Engineer: The target is an mRNA interferase from Bacillota: MIVQRGEVYFADLSPVVGSEQGGVRPVLILQNDIGNRFSPTVIVAAITAQIQKAKLPTHVEIDAKRYGFDRDSVILLEQIRTLDKQRLTDKITRLDKEMMTKINQALEISLGLKDMYGQ

The starting nanobody, numbered sequentially along its chain, is: ELQLVESGGGLVQAGGSLTVSCAASGSTVLIPKMGWSRQAPGKERELVAEINLDGSTNYADTVKGRFTISRDNAKNTLYLQMNSLKPEDTAMYYCAANTYSFDRQEKSKYWGQGTQVTVSG

In silico complex, binder last:
Amino acid sequence: MIVQRGEVYFADLSPVVGSEQGGVRPVLILQNDIGNRFSPTVIVAAITAQIQKAKLPTHVEIDAKRYGFDRDSVILLEQIRTLDKQRLTDKITRLDKEMMTKINQALEISLGLKDMYGQ
Amino acid sequence: ELQLVESGGGLVQAGGSLTVSCAASGSTVLIPKMGWSRQAPGKERELVAEINLDGSTNYADTVKGRFTISRDNAKNTLYLQMNSLKPEDTAMYYCAANTYSFDRQEKSKYWGQGTQVTVSG
């Protein structure tokens, strides 16, 4: 399986332990493409349909109609996870450059590379 | 509920071309993945081609370079342009769509009834 940064896949997150989210859900590939080519694992962010305005600088909204979801959704850049590639099933889409710019900014804040005001 | 209706099948001579199409109805959102599969008599159904929302495609080795999958999101319609047809391409061609529901947290796969393509030598 060949995956690229910025692609969205369905992932089967079961089985899970404790408070981990299980079941089939969309995830965004965050890992660089060198890692995506050579590693058995990928780094992803979960996508959720909790329809609230983005309340944190680590949340990026997704328009359902543009990306084929039945509800508007949010990418949670504070909810980063390493998955084995075997958990990925079908590719859904790839986010465009404008969206990935917002993702990169949110990720820098989430990982403490910039504060929430870009400093 | 999502329904898929194929059309455009028929009889064509070897070396000819044919376009089949699939109209999707019953969805108010774009369909994440659509594709074509085919089943010849006495054989298993096989994937022919698929296309994602971003326009990226995947083709079976047996059709690469001869077949082109495309979609028109405004018309919610899937196409398969088949060139350089061979008798081995004779099959029932099925449209498929993969969707996802956040509320049910599950994928669903929908199939059409199929359209027959017959390639005579």

Analyst: All structures and binding effects here are computed predictions, not measurements.

Engineer: The first round changes D to E at binder position 103, in CDR3. The aspartate forms a salt bridge with target R71 and lies near the like-charged target D70. Does the variant gain or lose affinity?

Analyst: Neither; predicted affinity is about the same, so the starting design remains the incumbent. The longer glutamate only grazes those two residues, which suggests that the exact geometry of the bridge matters little.

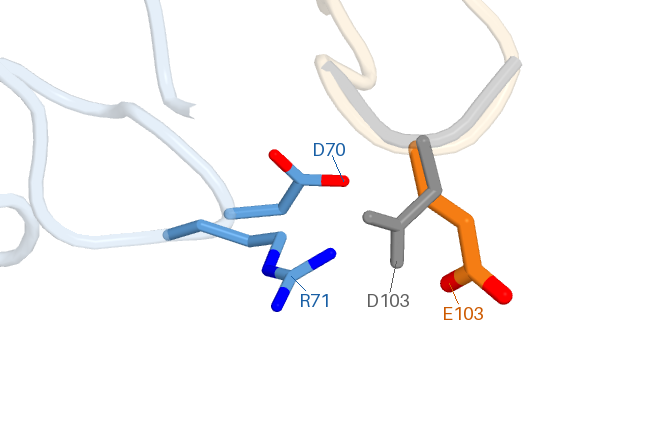
D to E at position 103, with the old side chain gray, the new one orange, and target D70 and R71 blue. Dashes in these pictures mark polar contacts in a single prediction; the text goes by what most predictions agree on, which may be fewer bonds.

Engineer: Next come V to W at position 29 in CDR1, N to V at 52 in CDR2, and S to G at 101 in CDR3. On the target, the valine brushes G68 and F69, the asparagine rests against K91, and the serine hydrogen-bonds to D70. Is this a stronger binder than the incumbent, or a weaker one?

Analyst: A far weaker one in the prediction, with no reliable binding pose. Glycine removes a hydroxyl and may loosen CDR3, but any of the three mutations could be responsible.

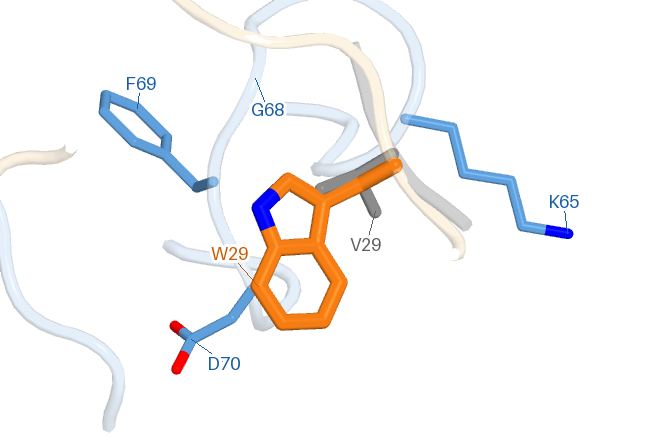
V to W at position 29, overlaid on the incumbent's pose near target K65, G68, F69 and D70.

Engineer: Now take K to E at position 33, S to A at 56, and F to Y at 102. The lysine pairs with target D90, and the serine hydrogen-bonds to target K91. The phenylalanine nestles among target P26, I47, T48, A49, F69, R71 and S73, its backbone bonding to D70. How does this variant bind compared with the incumbent?

Analyst: It is predicted to bind much more weakly, without a dependable pose. Glutamate may repel target D90, or the tyrosine hydroxyl may be costly to bury; their effects aren't separated.

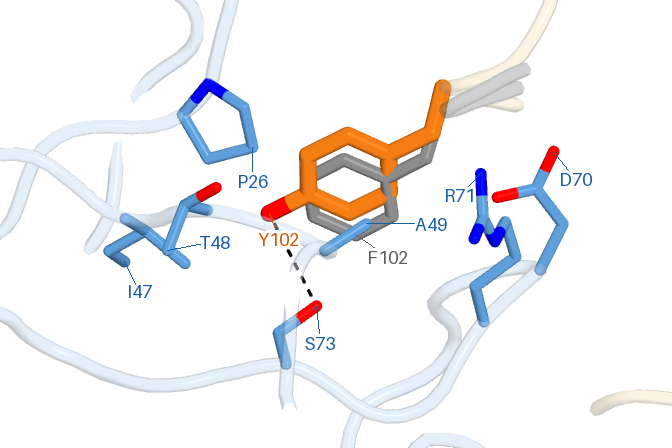
F to Y at position 102, amid target P26, I47, T48, A49 and S73.

Engineer: This round combines P to K at position 32, F to I at 102, and D to Q at 103. The CDR1 proline skims target G68 and I92, the phenylalanine occupies the pocket around target I47, and the aspartate pairs with target R71. Should I be worried or hopeful about binding?

Analyst: Worried: binding is predicted to worsen, and the new contacts are uncertain. An aromatic ring and a salt bridge disappear as a positive charge arrives, so the cause is ambiguous.

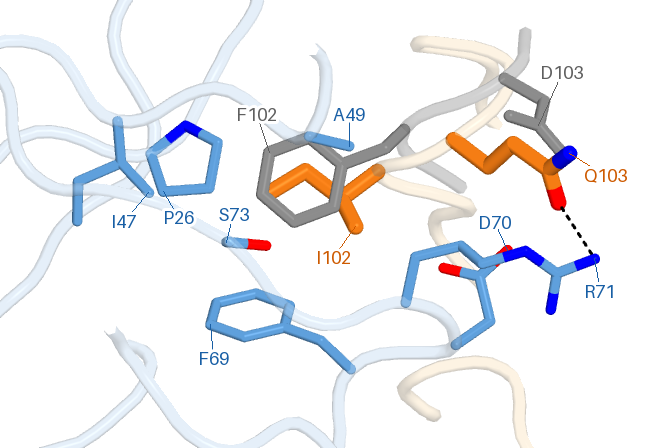
F to I at position 102 and D to Q at 103, with target P26, I47, F69, D70 and R71.

Engineer: Can D to K at position 103 alone, reversing the charge beside target D70 and R71, be regarded as beneficial?

Analyst: No, it is predicted to be detrimental, and no clear pose emerges. Since glutamate is tolerated, repulsion from target R71 plausibly outweighs any attraction to D70.

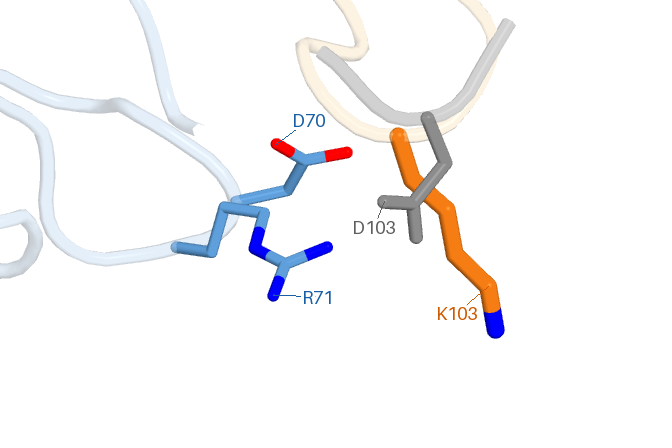
D to K at position 103, beside target D70 and R71.

Engineer: Consider S to T at position 56, Y to W at 100, and S to D at 101. The serines bond to target K91 and D70, respectively. The CDR3 tyrosine lies against target F10, V24, R25 and P26 and hydrogen-bonds to the V24 backbone. What does this do to binding?

Analyst: It greatly weakens predicted binding and leaves the pose unresolved. Tryptophan lacks the tyrosine hydroxyl, and aspartate could repel target D70; both may contribute.

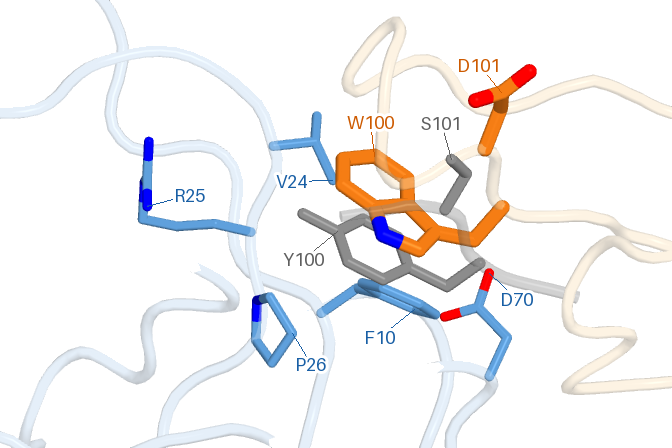
Y to W at position 100 and S to D at 101, with target F10, V24, R25, P26 and D70.

Engineer: Next are L to F at position 30, K to R at 33, and Y to V at 100. The leucine grazes target K65, R66 and G68, the lysine bridges to target D90, and the tyrosine covers the patch around target V24. Is affinity gained or lost?

Analyst: Much of the predicted affinity is lost, with no trustworthy pose. Valine is probably too short to cover that patch, though the two CDR1 mutations may also matter.

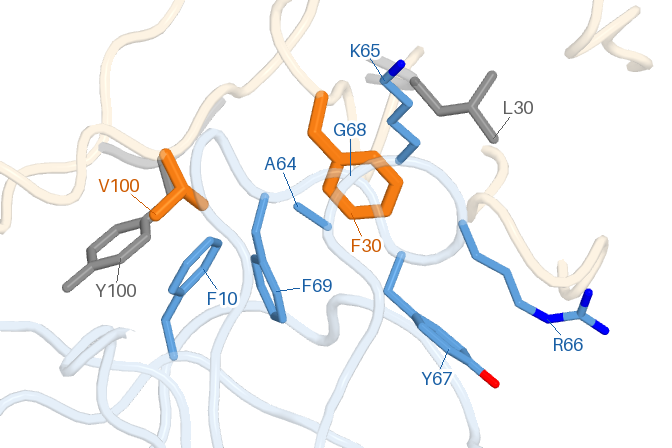
Y to V at position 100 and L to F at 30, overlaid on the incumbent's pose near target F10, K65, R66 and G68.

Engineer: Then come S to K at position 101, D to N at 103, and K to L at 107, all in CDR3. The serine and aspartate engage target D70 and R71. The lysine contacts target F10 and V24, hydrogen-bonds to T89 and pairs with D90. Stronger binder or weaker?

Analyst: A weaker one, as modelled, with uncertain placement. Leucine keeps a greasy surface but cannot make lysine's polar interactions, one possible cost among the three mutations.

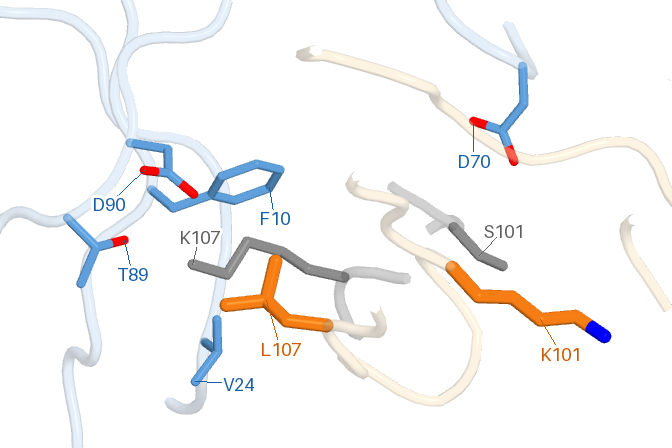
K to L at position 107 and S to K at 101, with target F10, V24, D70, T89 and D90.

Engineer: Binder D54, in CDR2, forms a salt bridge with target K91 and leans on T93. How does D to N at position 54 compare with the incumbent?

Analyst: It is expected to bind more weakly, and its contacts can't be assigned. Asparagine is nearly the same size but neutral, which points to the charge as the useful feature.

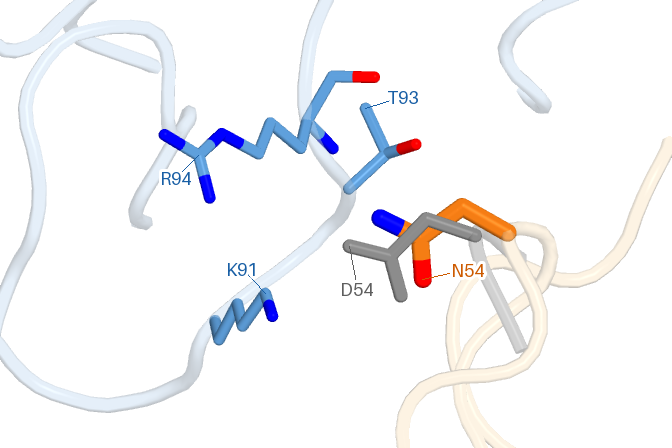
D to N at position 54, overlaid on the incumbent's pose beside target K91, T93 and R94.

Engineer: Take L to E at position 30, Y to A at 100, and S to R at 101. The leucine lightly touches target K65, R66 and G68, the tyrosine covers the target's V24 patch, and the serine bonds to target D70. Is that cause for concern or for optimism?

Analyst: Concern: binding is predicted to worsen sharply, with no settled pose. Removing the tyrosine ring is a plausible cause, but two new charges confound it.

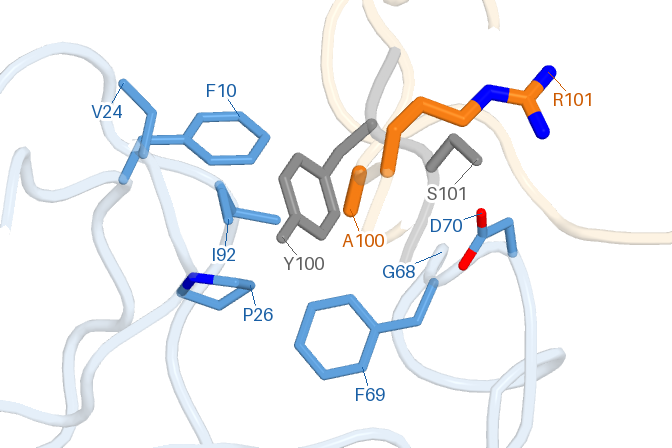
Y to A at position 100 and S to R at 101, with target F10, V24, P26 and D70.

Engineer: Is Y in place of the lysine that bridges to target D90, K to Y at position 33, beneficial?

Analyst: No, it is predicted to be inconsequential, and the incumbent stays. The tyrosine makes no consistent contact with the target, so this particular salt bridge appears dispensable.

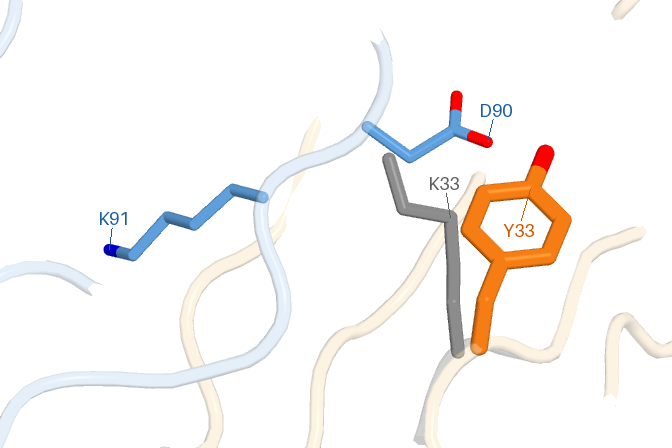
K to Y at position 33, near target D90 and K91.

Engineer: What does F to E at position 102 do to binding? That ring sits against target P26, I47, A49 and their neighbours.

Analyst: It severely weakens modelled binding, and no convincing pose remains. A largely nonpolar pocket probably offers little compensation for stripping water from a carboxylate.

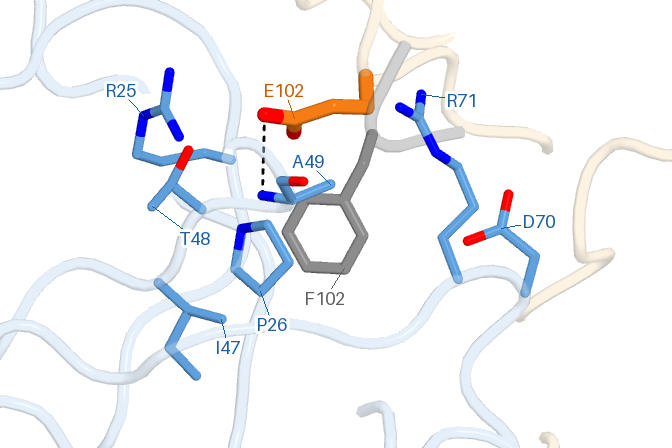
F to E at position 102, among target P26, I47, A49, D70 and R71.

Engineer: Now P to K at position 32 appears alone, replacing a proline that just reaches target G68 and I92. Does it gain or lose affinity?

Analyst: It loses a great deal of predicted affinity, and the pose is unclear. The proline's sparse contacts don't explain that, though a positive charge may be unwelcome here. The earlier triple containing this mutation loses less, so effects don't seem simply additive.

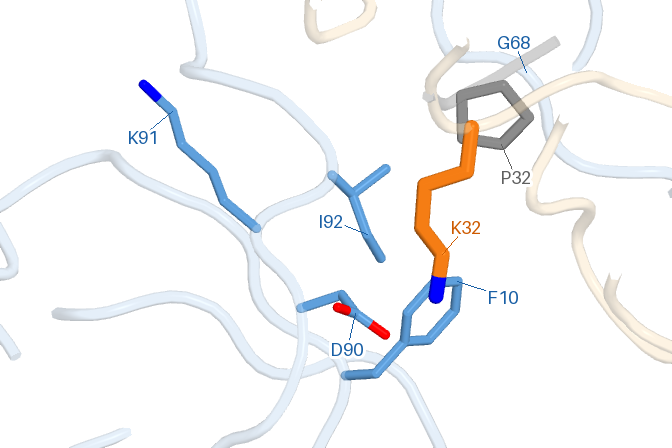
P to K at position 32, overlaid on the incumbent's pose near target F10, G68, D90, K91 and I92.

Engineer: Next are D to W at position 54, Y to Q at 100, and S to T at 101. The originals engage the target at K91 and T93, the V24 patch, and D70, respectively. Is this binder stronger or weaker?

Analyst: Far weaker by prediction, without a credible pose. It gives up the charge that seems useful at position 54 and the ring at 100, although each mutation's share is unknown.

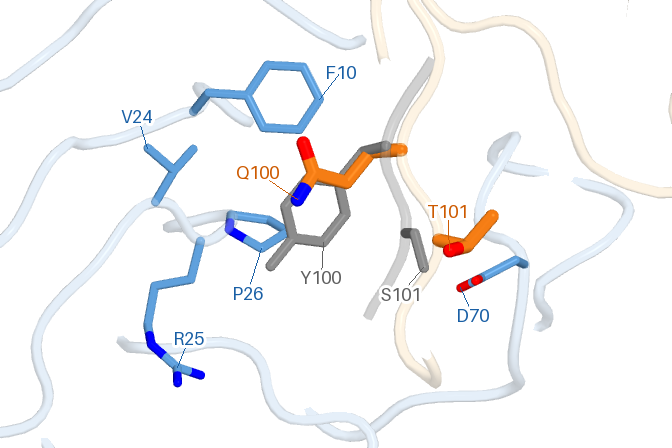
Y to Q at position 100 and S to T at 101, overlaid on the incumbent's pose with target F10, V24, P26 and D70.

Engineer: How does F to W at position 102 bind compared with the incumbent? The phenylalanine occupies the target's I47 pocket, with a backbone hydrogen bond to target D70.

Analyst: It is predicted to bind far more tightly and becomes the incumbent. Tryptophan fits against target P26, I47, T48, A49, R71 and S73 and hydrogen-bonds to D70; its larger ring probably fills the pocket better.

Contacts shift elsewhere too. Binder T28 meets target D70, binder L53 meets target F69, and binder Q105 bonds to the backbone of target G22. Binder N52 and S56 let go of target K91.

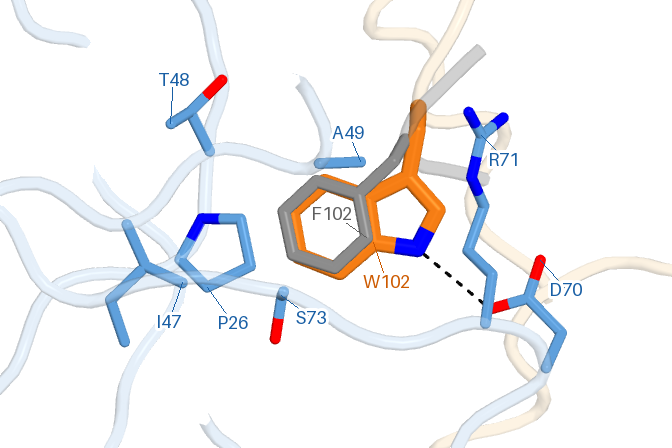
F to W at position 102, among target P26, I47, T48, A49, D70, R71 and S73.

Engineer: With W102 carried forward, D to Y at position 54 replaces the aspartate touching target K91 and T93. Should I be uneasy or encouraged?

Analyst: Uneasy: binding is predicted to worsen greatly, and the pose is unreliable. As with asparagine, losing the salt bridge is a likely cause, perhaps compounded by bulk.

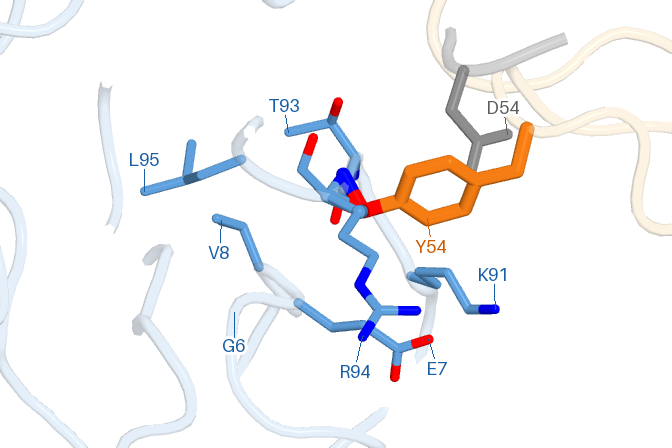
D to Y at position 54, near target K91, T93 and R94.

Engineer: Can Y to D at position 100, where the ring lies over target F10, V24, R25 and P26, be called beneficial?

Analyst: No, it is highly detrimental in the prediction, with no well-defined pose. Aspartate probably can neither cover that surface nor replace the hydrogen bond to the target's V24 backbone. This single mutation ties the loss to position 100.

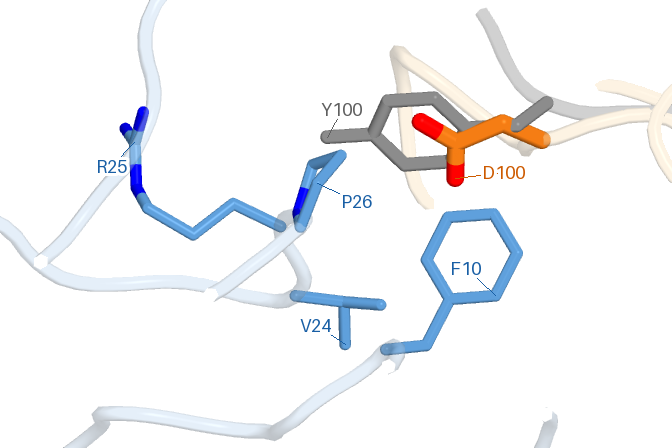
Y to D at position 100, overlaid on the incumbent's pose with target F10, V24, R25 and P26.

Engineer: Consider P to Y at position 32, S to T at 56, and E to I at 106 in CDR3. In the incumbent, the proline rests on target F10 and I92, while the other two lack steady target contacts. What does this do to binding?

Analyst: It strengthens predicted binding, and all three mutations join the incumbent. Binder Y32 lies against target F10 and D90 and hydrogen-bonds to the latter. Binder T56 only brushes target K91, and binder I106 has no lasting contact. Binder Q105 gains a bond to the target's V24 backbone, while binder T28 leaves target D70. The tyrosine is the likeliest contributor, but no variant isolates it.

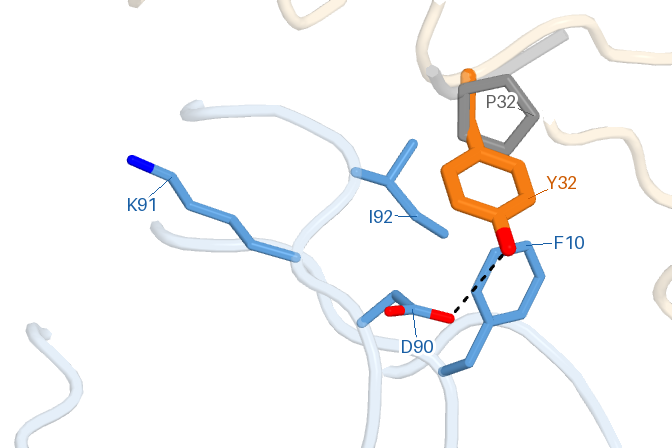
P to Y at position 32, with target F10, D90, K91 and I92.

Engineer: Which design is best overall?

Analyst: The one carrying Y32, T56, W102 and I106, which has a confidently modelled interface and is predicted to bind far better than the start: ELQLVESGGGLVQAGGSLTVSCAASGSTVLIYKMGWSRQAPGKERELVAEINLDGTTNYADTVKGRFTISRDNAKNTLYLQMNSLKPEDTAMYYCAANTYSWDRQIKSKYWGQGTQVTVSG

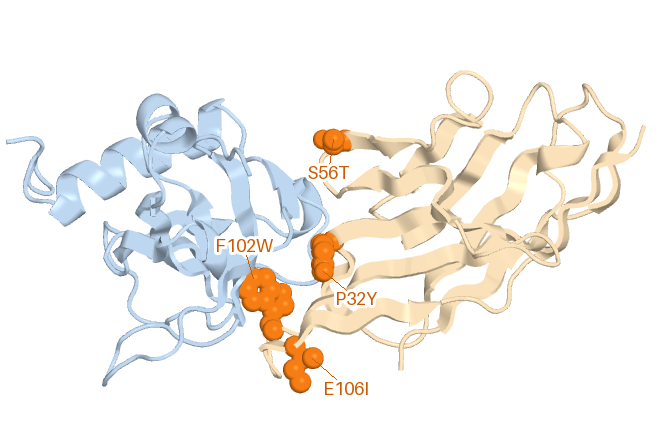
The final complex, with the target pale blue, the binder pale orange, and side chains that differ from the start as orange spheres.

Engineer: What does this target want from a binder?

Analyst: The predictions favor two aromatic anchors in CDR3: tyrosine at 100, covering the target's V24 patch and bonding to its backbone, and tryptophan at 102, filling the target's I47 pocket. They also favor aspartate at 54 for target K91 and an acidic residue at 103 near target R71. Binder Y32 and K107 both engage target F10 and D90, though their support comes from combined mutations, while position 33 can do without its salt bridge.

They argue against acids at either anchor, lysine at 32 or 103, and removing the charge at 54.